Design review of a minibinder against a phage tail collar domain

The starting design was a 71-residue minibinder that laid two helices against a mostly looped surface of its target, a phage tail collar domain-containing protein from Enterobacterales. All structures here were predicted, and every outcome was computed from them rather than measured.

Target sequence, possibly one domain of the protein: MGEGSALPVGVPVPWPTATPPAGWLKCDGRTFTKEQYPVLARVYPTLRLPDLRGEFIRGWDDGRGVDAGRQLLSSQGDAIRNIEGFADGGIGMSFDAIRGAFYDAGTRSARMPNNTTTIDKTDDLGFDASRVVPTANENRPRNIAFNYIVRAA

Starting binder sequence: SENERKAEEQFERIIKYDELAEKRGNQRLAALVYEGAILYEDYVDNKLPIDDKYFARVNAIEDQILAIVRQ

Folding the sequences together gives this model.
Amino acid sequence: MGEGSALPVGVPVPWPTATPPAGWLKCDGRTFTKEQYPVLARVYPTLRLPDLRGEFIRGWDDGRGVDAGRQLLSSQGDAIRNIEGFADGGIGMSFDAIRGAFYDAGTRSARMPNNTTTIDKTDDLGFDASRVVPTANENRPRNIAFNYIVRAA
Amino acid sequence: SENERKAEEQFERIIKYDELAEKRGNQRLAALVYEGAILYEDYVDNKLPIDDKYFARVNAIEDQILAIVRQ
């Protein structure tokens, strides 16, 4: 990727092996000096490459309103839309059927609403998304991992 | 010169917060670090005098950085 390359210095590109070619650097948060790489320093003026290990690159919002106020090169953790639920059961009630992400978390004794001396059981309801969808420590699309590298000079 | 040395030392202080801004996910901190870095590089690259006007601007940036970092 010499002088005839169409790629500017500092553009992150996917690379399928662990070791970048000569003249390229891994985007792993490393620092560099303006003396080493003066053109790269103009692209990354904080003299540090972003750490792209484990990251998805997304288009900069730039006023579109999808990711409002987003600063170039800033990091963003994963998120999902809120999930809400509601259950309104009285003491002494049990569920006839429980399925999907909800599960029977067990039973406990409770006083019946219309009898001060009778103890009966009520079900505890649990929620666990992993019963119905794959889960992991963070949200992610299906993916194939590549190194991200930049031409340094 | 003394001003050029002071400006370079201040630049080095400011850019060290870039990693912290990334780790915290703090967009305002990231923007301030970037602004300080660009200001210095523009002055150096265009051979502009590093004077009291320059320091008034960069000191304001660093003050804001430090206010965030102390939180």

On binder helix 1, F11 and I15 covered target L47, while D18, E19 and E22 gathered around target R48. On helix 2, Q27 and A31 met target Q71, and Y34, A37 and I38 surrounded target P45. Farther along, binder E41 and D45 formed salt bridges with target K34.

1. The first variant, E22Q, neutralized a helix 1 glutamate that had a salt bridge with target R48 and a backbone hydrogen bond to target S75. The predicted effect was positive, and it became the running best. Q22 kept the S75 bond and hydrogen-bonded to target R48 and the backbone of target D51. An amide can both donate and accept hydrogen bonds, which probably suited a site between opposite charges.

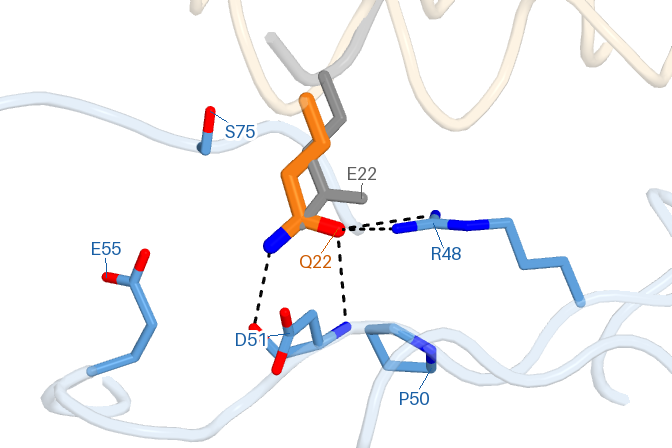
E22Q beside target R48, D51 and S75, with the old side chain gray, the new one orange and target residues blue. In every panel, a dashed line is a polar contact in that particular model; the description keeps to bonds found in a majority of the models.

2. E19D shortened a helix 1 side chain that rested against target R48. This had a strongly negative predicted effect. D19 hardly reached the arginine, and binder Q22 lost its hydrogen bonds to target R48 and D51. In this setting, the longer side chain may have helped hold R48 where its other partners could use it.

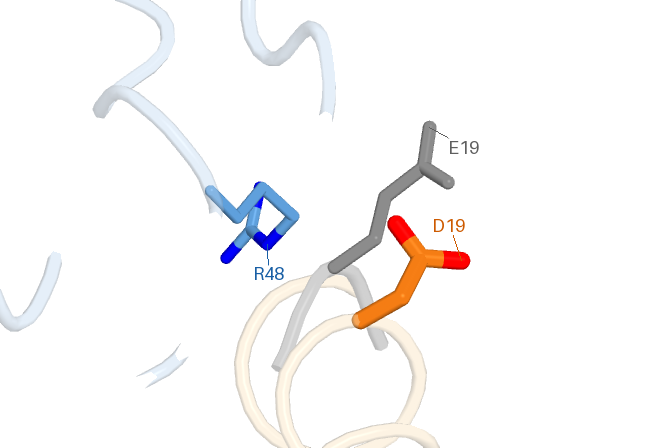
E19D beside target R48.

3. I15L, Q22Y, Q27H and D45L came together. Binder I15 had touched target T46 and L47, Q22 had bonded to target R48, D51 and S75, Q27 had met target R70, and D45 had paired with target K34 and R42. The predicted effect was strongly negative, and the binder could not be placed reliably. Lost polar bonds may have mattered, but no single replacement could be blamed.

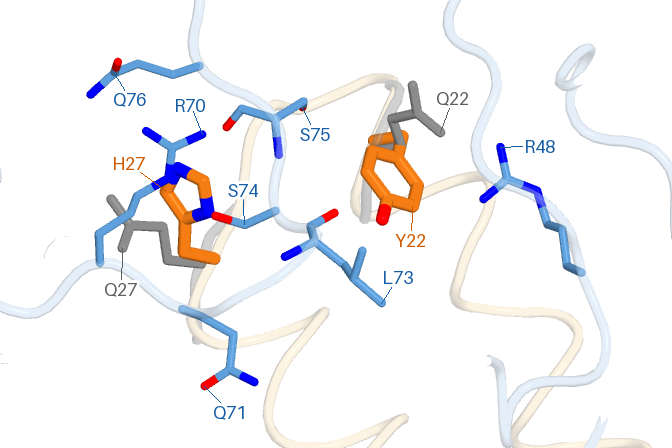
Q22Y and Q27H laid onto the earlier design's pose, near target R48, R70, Q71 and S75.

4. D45E lengthened the helix 2 acid that bridged target K34 and R42. The effect was predicted to be negative. E45 only grazed R42, and binder Q22 again lost its hydrogen bonds to target R48 and D51, while gaining contacts with target S74 and S75. Since the charge was unchanged, the extra length probably shifted how the binder sat.

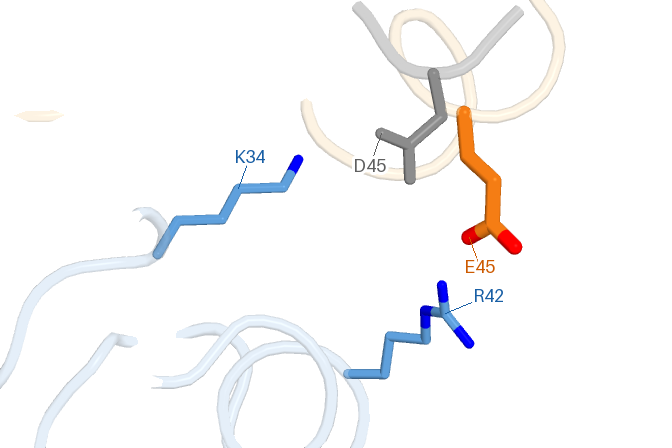
D45E with target K34 and R42.

5. F11H exchanged the helix 1 phenylalanine lying against target L47 for a smaller, more polar ring. The predicted effect was large and negative. No dependable arrangement of the complex emerged, suggesting that nonpolar cover over L47 was an important anchor.

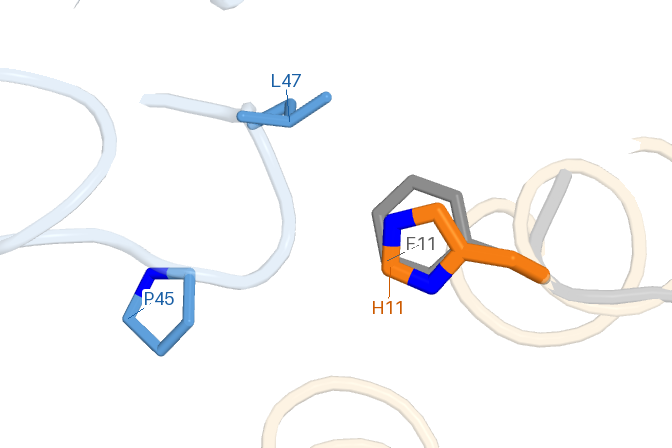
F11H laid onto the earlier design's pose, beside target P45 and L47.

6. A21Q enlarged a helix 1 residue that only brushed target S75. It had a strongly negative predicted effect and left the binder's position uncertain. Glutamine may have been too bulky there, though no contacts were available to confirm this.

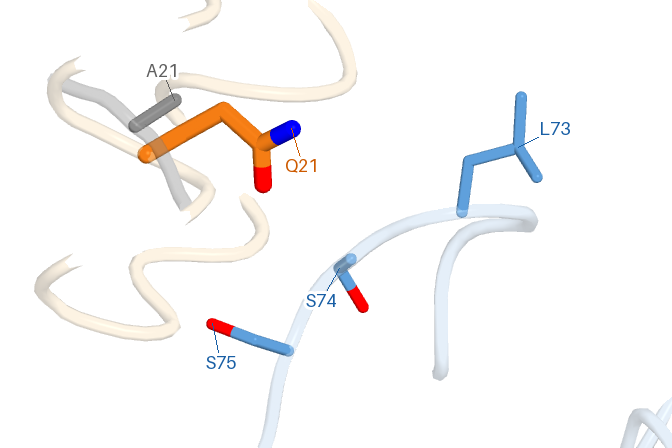
A21Q near target L73, S74 and S75.

7. The next variant combined E19D, A30H, E41W and D45E. Binder E19 had leaned on target R48, A30 had just reached target S74, E41 had paired with target K34, and D45 with target K34 and R42. With a positive predicted effect, all four replacements entered the running best. H30 lay against target Q71, L73 and S74 and hydrogen-bonded to the L72 backbone. W41 covered target K34, P45 and L47 and bonded to the P45 backbone. D19 formed a salt bridge with target R48, and E45 kept both of its predecessor's bridges. E19D and D45E had each been unfavorable alone, so the new rings plausibly supplied the gain and a fit that accommodated those acids, although neither ring was tested separately.

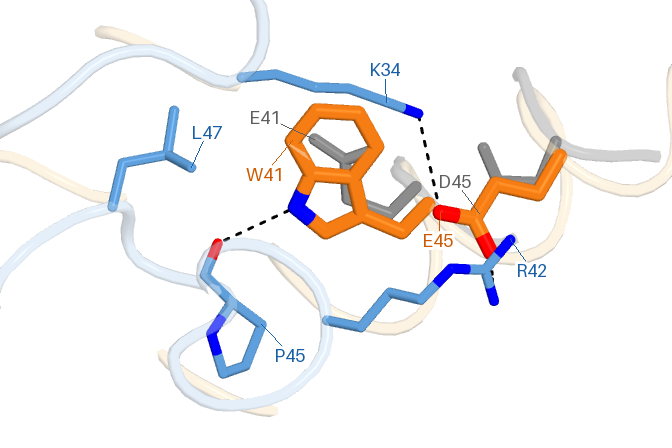
E41W and D45E with target K34, R42, P45 and L47.

8. F11Q, I15A, D19E and Y34Q were made together. Binder F11, I15 and Y34 had between them covered target P45, T46, L47 and L73, while D19 had paired with target R48. The predicted effect was strongly negative, with no trustworthy placement of the binder. Removing so much nonpolar surface was the likely cause, consistent with F11H.

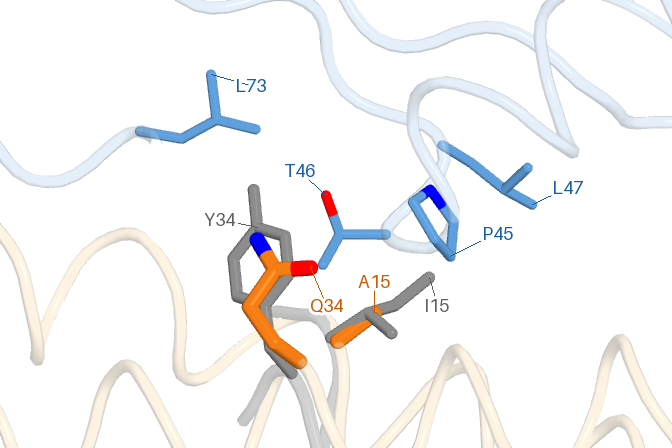
Y34Q and I15A near target P45, T46, L47 and L73.

9. E8D and N26D changed helix 1 and loop residues with no lasting target contact, while Q27L replaced a helix 2 glutamine hydrogen-bonded to target S74 and the Q71 backbone. The predicted effect was positive, making this the running best. L27 rested on target Q71 without those bonds, D8 grazed target K34, and D26 stayed clear. Binder Y40 gained a hydrogen bond to target K34 as E45 lost its bridge there, and binder W41 traded target L47 for target A41. Leucine may have fitted the carbon chain of Q71 better, but this variant did not isolate it.

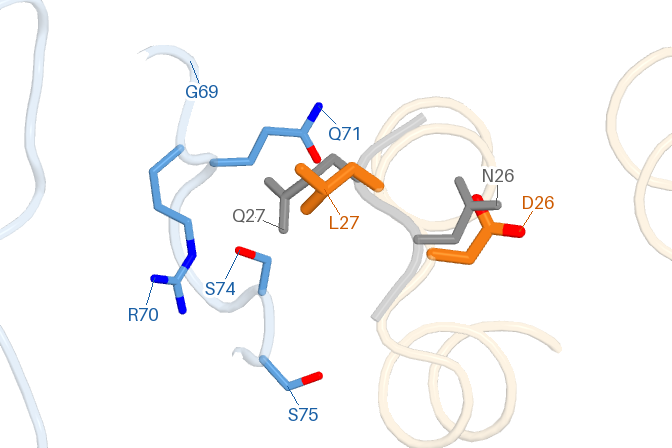
Q27L and N26D near target R70, Q71 and S74.

10. D8L, D18S, Q22M and I38L followed. Binder D8 and I38 had lightly touched target K34 and P45, respectively, while D18 had bonded to target T46 and R48, and Q22 to target R48, D51 and S75. Together they had a strongly negative predicted effect. L38 sat against target P45, but S18 offered R48 a hydrogen bond in place of a salt bridge, and M22 kept only its backbone bond to S75. The thinner polar network probably outweighed the added packing.

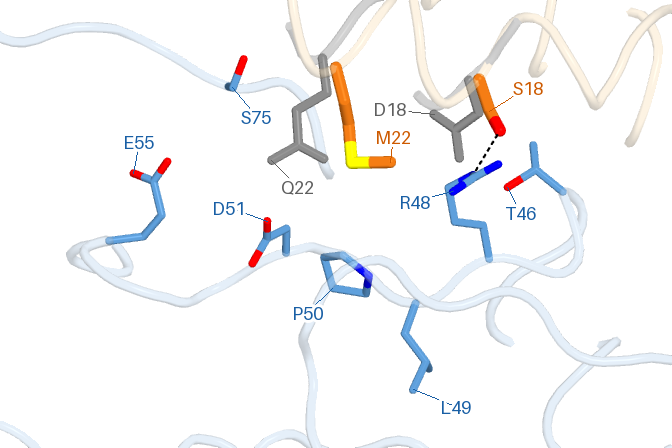
Q22M and D18S with target T46, R48, D51 and S75.

11. D19N, Q22K, L27V and Y34F altered two partners of target R48, the leucine on target Q71, and the tyrosine over target P45, T46 and L73. The effect was predicted to be strongly negative. F34 kept the tyrosine's contacts, and V27 made a backbone hydrogen bond to Q71. However, N19 exchanged the salt bridge for a hydrogen bond, and K22 put a positive charge close to R48, making poorer charge pairing the likeliest explanation.

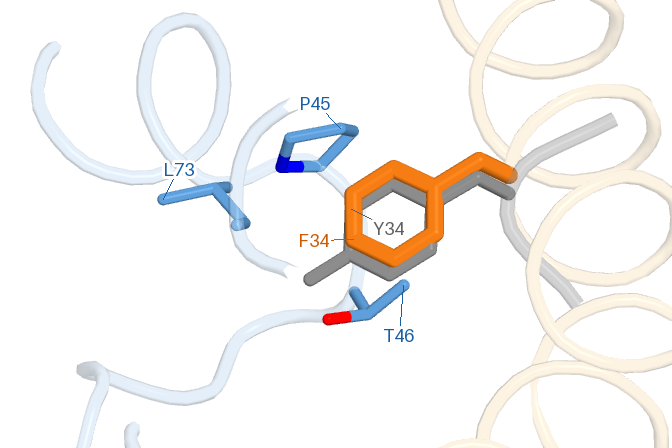
Y34F with target P45, T46 and L73.

12. D18N, D19E and H30A changed both acids paired with target R48, along with the histidine lying on target Q71 to S74. A large negative effect was predicted. E19 retained a salt bridge, but N18 scarcely met target T46 and R48, A30 had no stable contact, and binder Q22 lost its bonds to target D51 and S75. The losses at binder positions 18 and 30 could each have contributed.

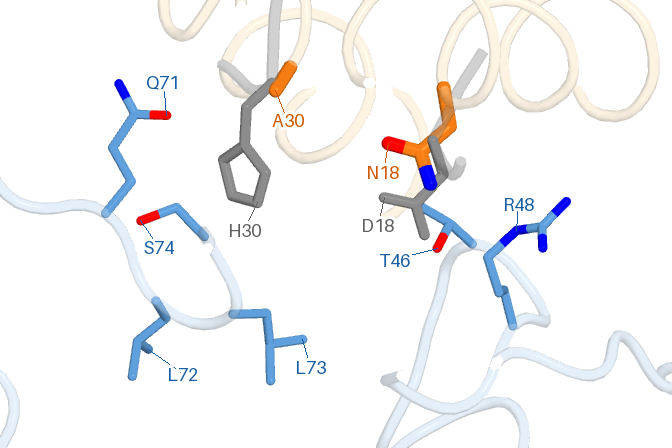
D18N and H30A with target T46, R48 and Q71 to S74.

13. L27Q returned the leucine resting on target Q71 to the original glutamine. The predicted effect was negative. Q27 hydrogen-bonded to the backbone of target S75, but binder D18 lost its hold on target T46 and its close fit against R48. This supported a role for leucine in variant 9, perhaps through the seating of the whole binder.

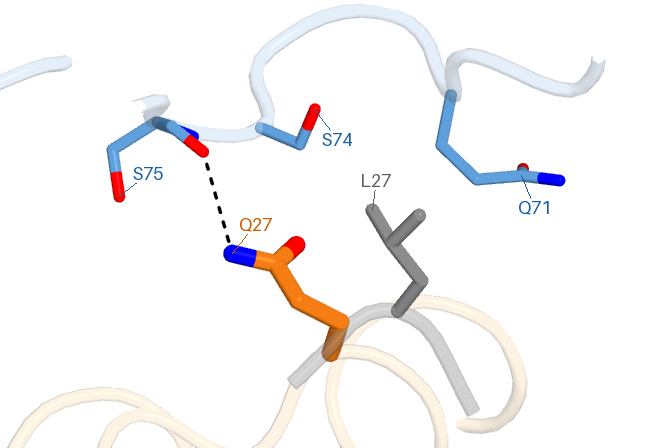
L27Q with target Q71, S74 and S75.

14. D19S, Y34Q and A37Q replaced an acid paired with target R48 and two helix 2 residues touching target P45. The predicted effect was strongly negative, and the complex had no reliable geometry. Polar side chains may have suited the proline poorly, though removing the acid could also have mattered.

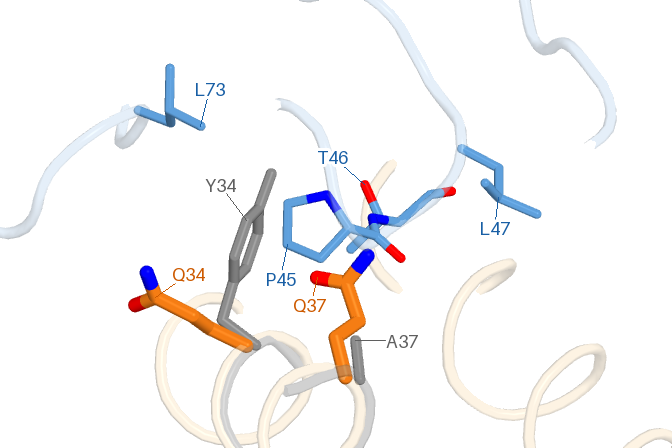
Y34Q and A37Q laid onto the earlier design's pose, near target P45, T46, L47 and L73.

15. D8S, D18H and V33R were combined. Binder D8 and V33 had only skimmed target K34 and T46, respectively, whereas D18 had bonded to target T46 and R48. The variant's predicted effect was strongly negative, and its placement was unresolved. Removing acids and adding an arginine may have been a poor match for this site's basic residues.

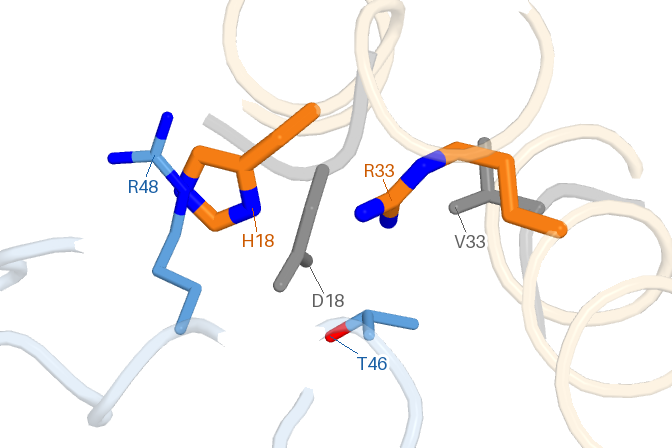
D18H and V33R near target T46 and R48.

16. I15V, D18H, A21P and Q22E all fell on helix 1. Binder I15 had covered target T46 and L47, D18 and Q22 had bonded to target R48 and its neighbors, and A21 had brushed target S75. The predicted effect was large and negative. V15 lost L47, H18 hardly met R48, and neither P21 nor E22 held a contact. Proline may have distorted the helix, and Q22E undid the favorable first replacement.

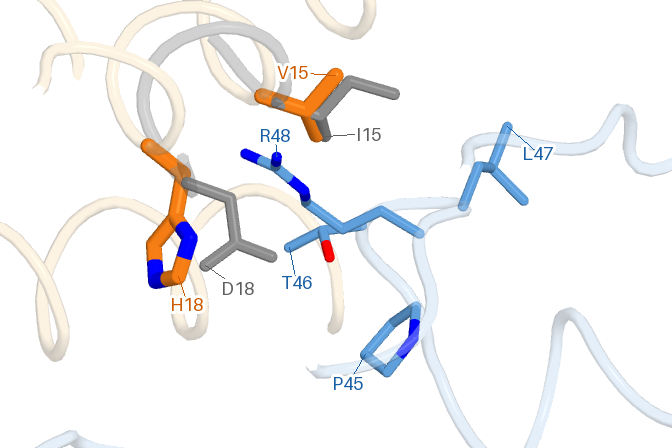
I15V and D18H with target P45, T46, L47 and R48.

The best design overall was variant 9, carrying E8D, E19D, E22Q, N26D, Q27L, A30H, E41W and D45E. Relative to the start, their combined predicted effect was strongly positive, and the interface was modelled with confidence.

Final binder sequence: SENERKADEQFERIIKYDDLAQKRGDLRLHALVYEGAILYWDYVENKLPIDDKYFARVNAIEDQILAIVRQ

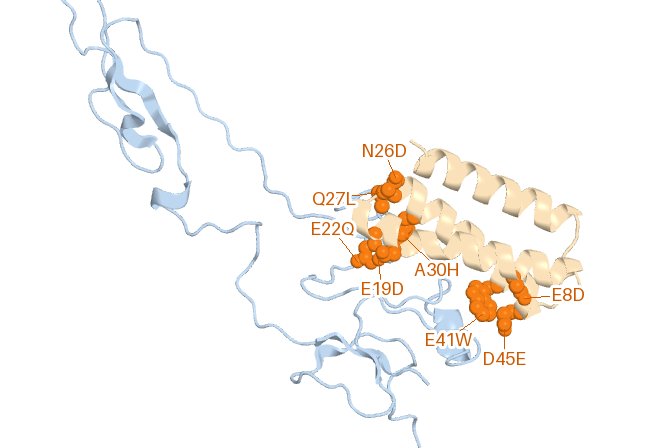
The final complex, with the target pale blue, the binder pale orange and side chains that differ from the start as orange spheres.

The predictions favored a binder with nonpolar cover over target P45 to L47, supplied by F11, I15, Y34 and A37, of which only F11 was tested alone. Around target R48, they favored acids at binder positions 18 and 19 and a neutral amide at 22, with a small residue at 21. Along target Q71 to S74, the preferred design used leucine at 27 and a histidine at 30 that could both pack and bond to the backbone. At the other end, binder W41 did the same at target P45, while binder Y40 hydrogen-bonded to target K34 and E45 paired with target R42.

The predictions disfavored histidine at binder position 11 and glutamine at 21 or 27. Combined replacements also argued, less directly, against losing D18, putting lysine at 22, placing glutamine at 34 or 37, or introducing proline into helix 1. The preferred acid length at binder positions 19 and 45 appeared to depend on context: replacements that were unfavorable alone were accommodated alongside H30 and W41.